# Fitting a helical minibinder to a PCI domain-containing protein

A surface rich in polar and charged side chains is hard to grip, because each group that a binder covers gives up water and needs a suitable partner in return. The helical site on this PCI domain-containing protein from a Candidatus Lokiarchaeota archaeon poses that problem, with a few leucines and isoleucines among its polar residues.

Target sequence: MDANHFVRDLNDAKKLMRNEKYLDALCILNKLKEADKAGNFDYNLTHKLYQLISNSQSLYNQQRVLSVVKKISHEQRSISFIDLKEMLNKQENVELDEQILRREVEILILRSLLNCKIKGNDLVF

Starting binder, 78 residues: MSILEKVIEVVETGDEELAEELDEALEEFAGYSDESYEKYYQLEYLLQLFIELKDKMNPETRKKMLEIFERYISEFLS

A model of the two together, with the target as the first chain:
Amino acid sequence: MDANHFVRDLNDAKKLMRNEKYLDALCILNKLKEADKAGNFDYNLTHKLYQLISNSQSLYNQQRVLSVVKKISHEQRSISFIDLKEMLNKQENVELDEQILRREVEILILRSLLNCKIKGNDLVF
Amino acid sequence: MSILEKVIEVVETGDEELAEELDEALEEFAGYSDESYEKYYQLEYLLQLFIELKDKMNPETRKKMLEIFERYISEFLS
């Protein structure tokens, strides 16, 4: 894969991310990751690739967490991170370690997309 | 100045040049493993988020941001 093709695919992935299509973006980005392993692309391109992979994965996780938490907040006053992890796996087919799940929830709170508090191992609405 | 001390100063001042120095220091540390690089990109995202939001953060939100940064970076350095 030449550098121009690599850049076009990066830009396509960015467009998908702007449209919140993070799994589609990751499909392109993982293909580019294989090409990067086989080639010697410019450091700035490699850096941008891994930045977009990490961001797309985290943003996808945040979408799935937000969907589940919004449903729960209408039914209960709180949920443990252990129970939230189980529900996320069951309902969204996403498996996150509790540390990563906590991180995604914390980012959602900082982004003001989620209005709740973390108290110990519980998310409180 | 240690990495943790740089975090405190970046969050307190919002200085973008210091944030760039912090980013470079975190990336240099990550060169030890692929796992470290994955954690580095998460820290880079959090740093970018802080820079985007800093002018709209009240003191309570800044304190929460610092606590989260310190925890993530402590895990990264361990």

Nothing here was measured, and every structure and outcome is a computed prediction. Each step placed mutations in the best design so far and was compared with that design.

## Binder helices 3 and 4

The first step, R71->L, replaced an arginine that formed a salt bridge with target E106. Relative to the starting design, it made the predicted interaction much weaker, and no reliable pose emerged. Leucine cannot pair with a carboxylate, so the lost bridge was the likely cause.

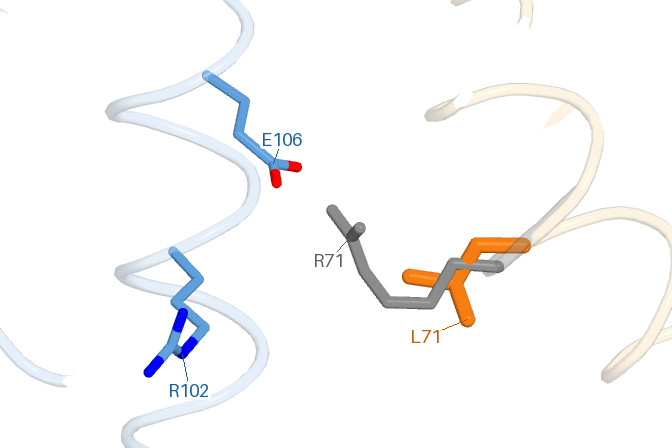
R71->L is shown near target R102 and E106, with the old side chain gray, the new one orange and target residues blue. The close-ups each come from a single predicted structure, whose polar contacts are dashed; the text follows the consensus of the predictions, so the two can differ.

Next came Y41->T/Q42->S. The tyrosine lay against target H47, Y50, Q51 and S54, while the glutamine grazed S54 and R103. This variant was predicted to bind less tightly. T41 hydrogen-bonded to S54 and kept Y50 and Q51 but lost H47, and S42 remained marginal. New contacts elsewhere apparently did not make up for the smaller side chains.

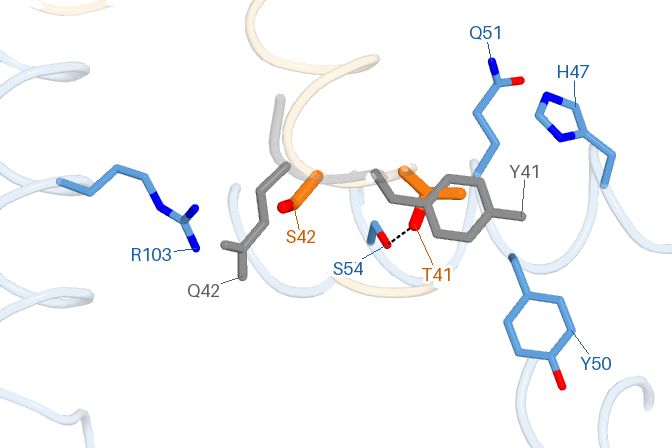
Y41->T/Q42->S is shown with target H47, Y50, Q51, S54 and R103.

In E44->F/E75->Y, the first glutamate had hydrogen-bonded to target Q51 and the second had brushed R103. The computed result was poorer binding, with no trustworthy pose. Phenylalanine cannot keep that hydrogen bond, though either mutation could have been responsible.

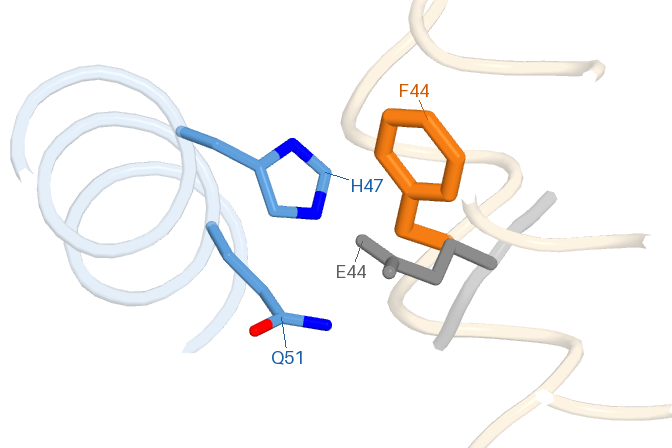
E44->F is shown with target H47 and Q51.

Y41->Q/Y45->L replaced both the tyrosine beside target H47 and another resting on target I107. The pair produced far looser predicted binding. The binder could not be placed with confidence, perhaps because two broad rings had gone at once.

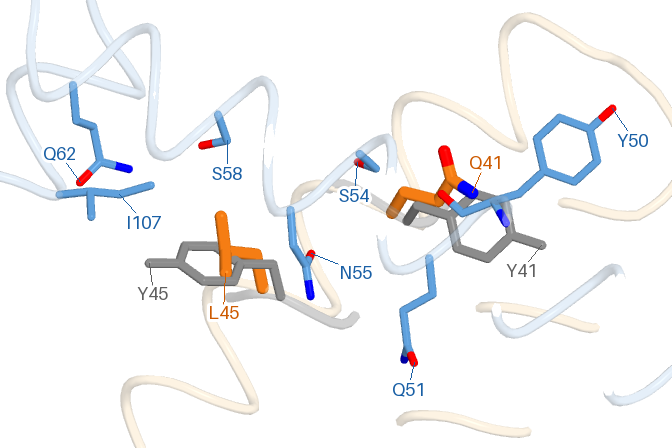
Y41->Q/Y45->L is shown with target Y50, Q51, S54, N55, S58, Q62 and I107.

Y41->R/Q42->M revisited the tyrosine on target H47 and Y50 and its lightly engaged neighbor. It made the modelled interaction much weaker, again without a dependable pose. A flexible, charged arginine may have been a poor substitute for the ring, but its effect was not separated from the methionine's.

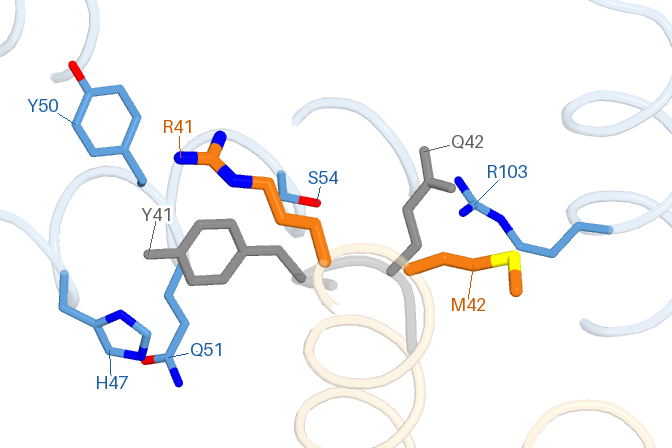
Y41->R/Q42->M is shown with target H47, Y50, Q51, S54 and R103.

## Around target Y43, H47 and R103

The starting design was still the best so far when E27->H/Y72->N was tried. E27 hydrogen-bonded to target Y43, while Y72 leaned on R103 and hydrogen-bonded to E106. The variant was expected to bind more tightly, and it was carried forward. H27 kept its hydrogen bond and added packing against Y43, and N72 hydrogen-bonded to R103. Binder Y45, L46 and L49 also gained packing on target S58, R103 and I107, respectively. The fit may have become closer overall, though neither mutation could be credited alone.

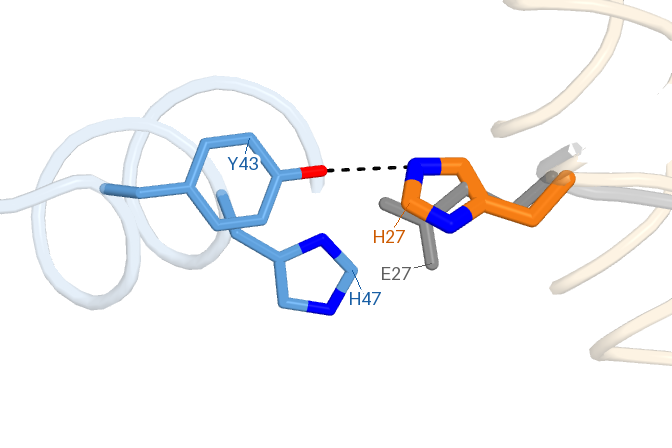
E27->H is shown with target Y43 and H47.

Y41->H/L46->M changed a tyrosine that now also hydrogen-bonded to target H47, and a leucine touching R103 and I107. The prediction was much poorer binding. Both new residues kept the old packing partners, and H41 added S54, but the bond to H47 disappeared. That loss may have contributed, although the contacts hardly explained so large a drop.

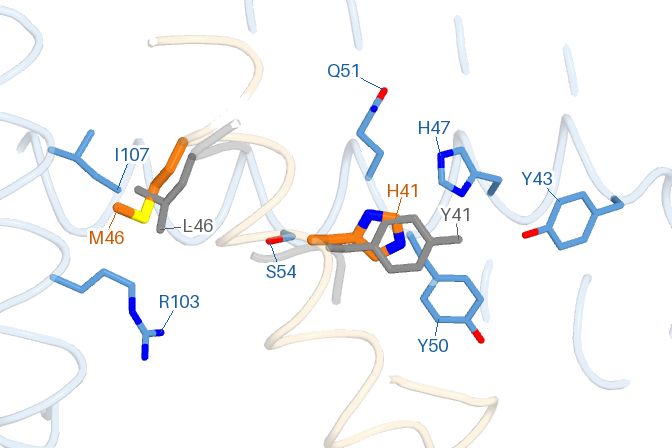
Y41->H/L46->M is shown with target Y43, H47, Y50, Q51, S54, R103 and I107.

Y41->I changed only the tyrosine spanning target H47, Y50 and Q51. It produced looser modelled binding. Isoleucine kept Y50 and Q51 but lost H47, and binder E44 stopped packing on Q51, although binder Y37 gained hydrogen bonds to target Y43 and H47. Together with the earlier variants, this suggested that the position needed tyrosine's combination of reach, flat ring and hydroxyl.

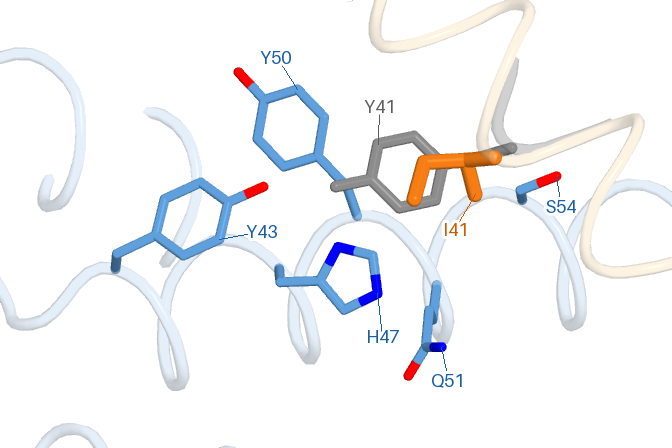
Y41->I is shown with target Y43, H47, Y50, Q51 and S54.

Q42->Y/L53->F replaced a glutamine now hydrogen-bonded to target R103 and a leucine skimming L110. The computed interaction became far weaker, and the pose was uncertain. Crowding by either ring or loss of the glutamine's bond could have been the reason.

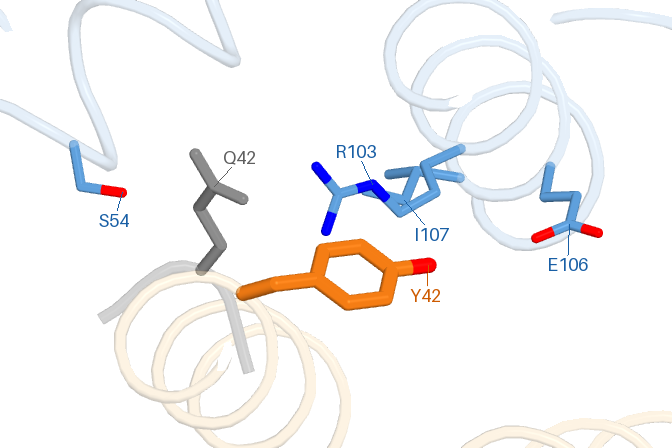
Q42->Y is shown with target S54, R103, E106 and I107.

## The charged residues of the site

In D34->E/I68->L, the aspartate had no steady target contact, and the isoleucine sat against target E106 and L110. This variant was predicted to bind more tightly and became the best design so far. E34 formed salt bridges with target K33 and K37, while L68 touched only E106. Glutamate's extra methylene plausibly brought its charge within reach of the lysines, but the leucine may also have helped.

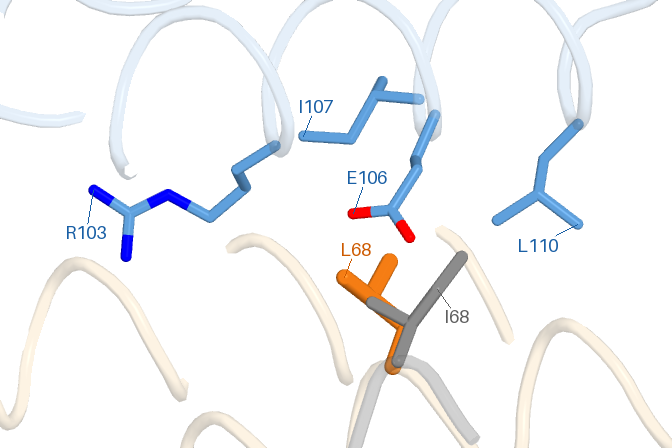
I68->L is shown with target R103, E106, I107 and L110.

N72->Q lengthened the amide that hydrogen-bonded to target R103. The model indicated improved binding, and the mutation was kept. Q72 held the bond and also packed against the arginine, combining the two kinds of contact that asparagine and tyrosine had made with it separately. That seemingly outweighed several losses elsewhere, including binder E34's bridge to target K37.

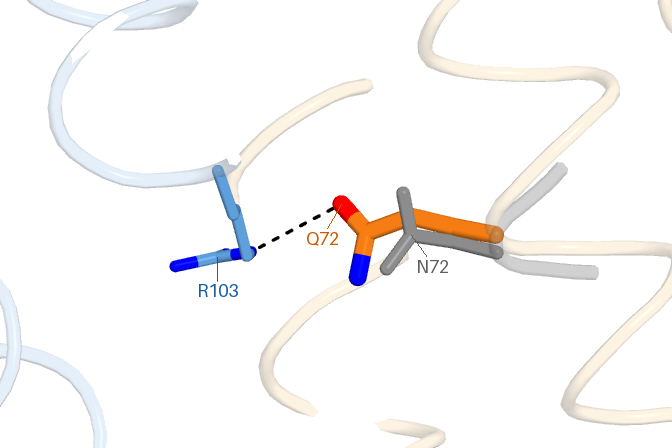
N72->Q is shown with target R103.

Y40->K replaced a ring that by now only grazed target H47. It produced far looser predicted binding. The lysine was equally peripheral, and binder Q42 lost its contacts with target R103 while a few others formed elsewhere. The contacts gave no clear explanation, though the ring may have supported the binder's own structure.

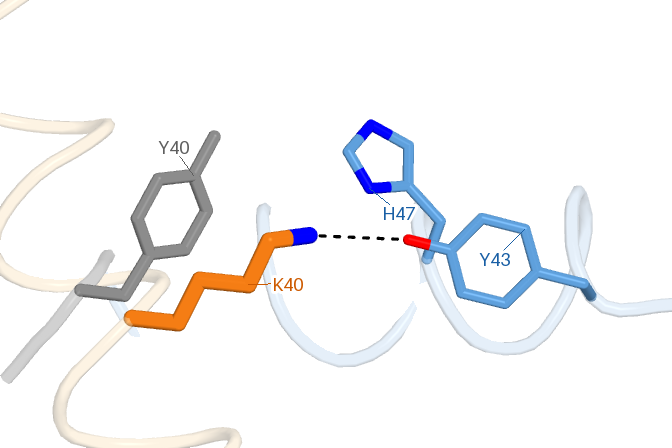
Y40->K is shown with target Y43 and H47.

L49->M/E75->P changed a leucine lying on target R111 and a glutamate now hydrogen-bonded to Q99. It made the expected interaction much weaker and left no credible pose. Proline tends to disrupt helices, making it a plausible but unproven cause.

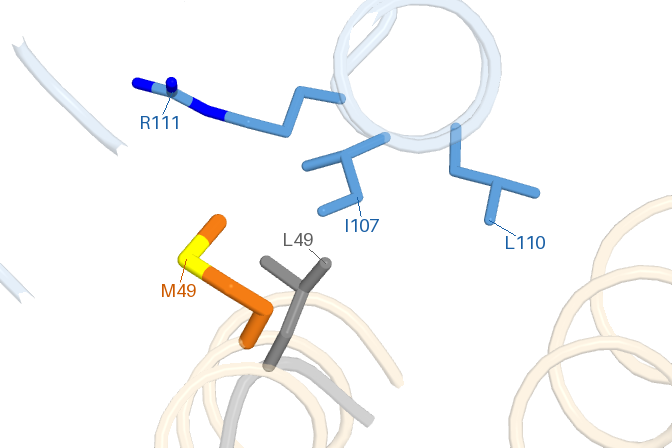
L49->M is shown with target I107, L110 and R111.

## Target Q51, the loop and helix 4

E44->D/M57->F altered the glutamate that bonded to and packed on target Q51, along with a loop methionine lacking steady target contacts. The variant was modelled as the tighter binder and was carried forward. D44 kept the hydrogen bond without the packing, and F57 just reached target L110. Binder Y41 gained a backbone hydrogen bond with target S54, and binder Y45 packed on S58. The shorter acid may have let helix 3 settle closer, or the phenylalanine may have steadied the loop.

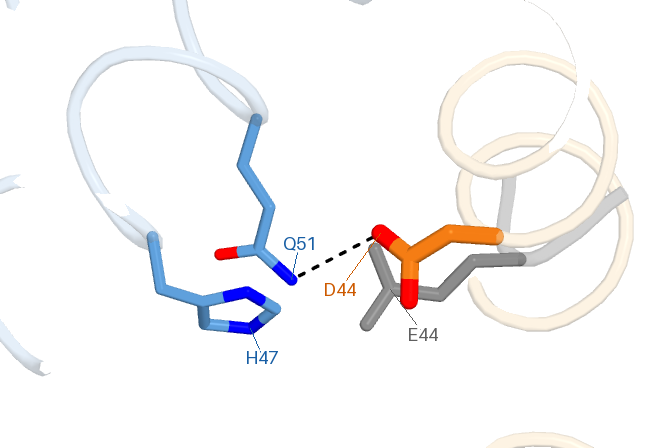
E44->D is shown with target H47 and Q51.

In Q42->K/L68->Y, the glutamine had packing and a backbone hydrogen bond with target R103, and the leucine rested on E106. The forecast was much poorer binding, with no reliable placement. Lysine may have been repelled by R103, or tyrosine may have been too bulky.

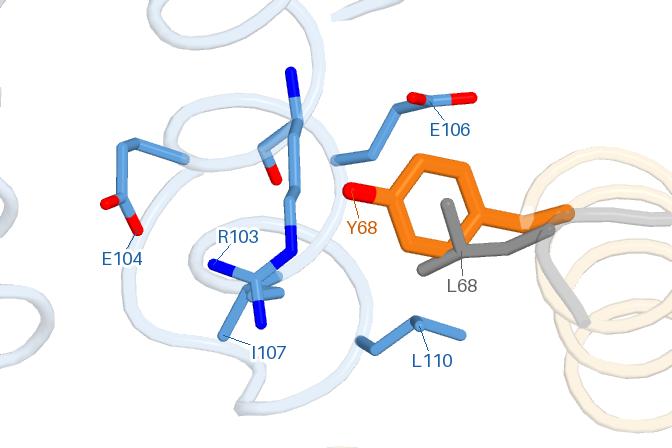
L68->Y is shown laid onto the earlier design's pose, with target R103, E104, E106, I107 and L110.

F69->L/F76->I replaced two phenylalanines that made no steady target contact. It produced far looser computed binding. Neither replacement engaged the target, but binder Q72 lost its packing on target R103, and binder Q42's hydrogen bond to that arginine changed. The rings may have braced helix 4 from within the binder.

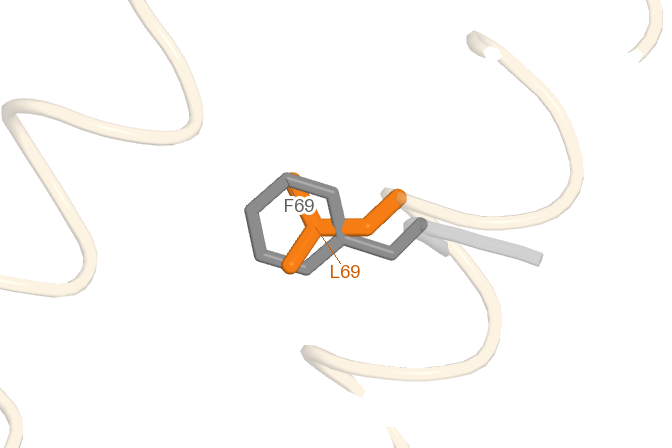
F69->L is shown, with no target residue close enough to be drawn.

## What the target wants

The best design overall carried E27->H/D34->E/E44->D/M57->F/I68->L/Y72->Q. It was predicted to bind far better than the start, with a confidently modelled interface.

Final binder: MSILEKVIEVVETGDEELAEELDEALHEFAGYSEESYEKYYQLDYLLQLFIELKDKFNPETRKKMLELFERQISEFLS

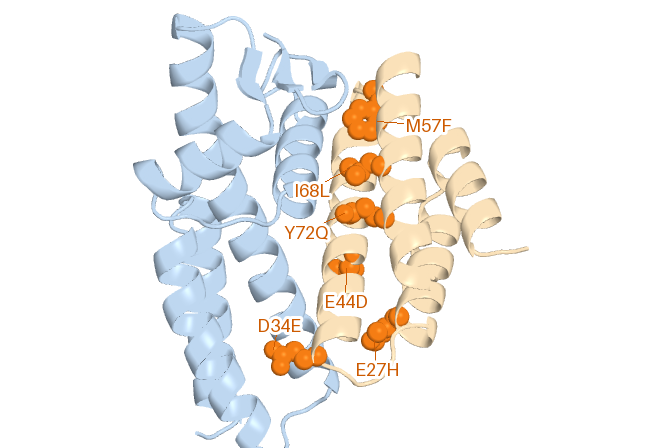
The final complex is shown with the target pale blue, the binder pale orange and side chains that differ from the start as orange spheres.

The predictions favored tyrosine at binder position 41 across target H47, Y50 and Q51, arginine at 71 opposite E106, and glutamine over asparagine at 72 against R103. They also favored keeping binder Y40, despite its slight contact. Single mutations supported each of these choices.

Other preferences rested on paired mutations or modelled contacts. They included histidine at 27 on target Y43, acids at 34 and 44 facing K33 and Q51, and glutamine at 42 beside R103. Binder Y45, L46, L49, L53, M65 and L68 supplied a largely nonpolar cover for target E106, I107, L110 and R111.

The predictions argued against replacing Y41 or removing the charge at 71. More tentatively, they disfavored rings at 42, 44, 53 or 68, lysine at 42, proline in helix 4, and trimming phenylalanines that never steadily touched the target.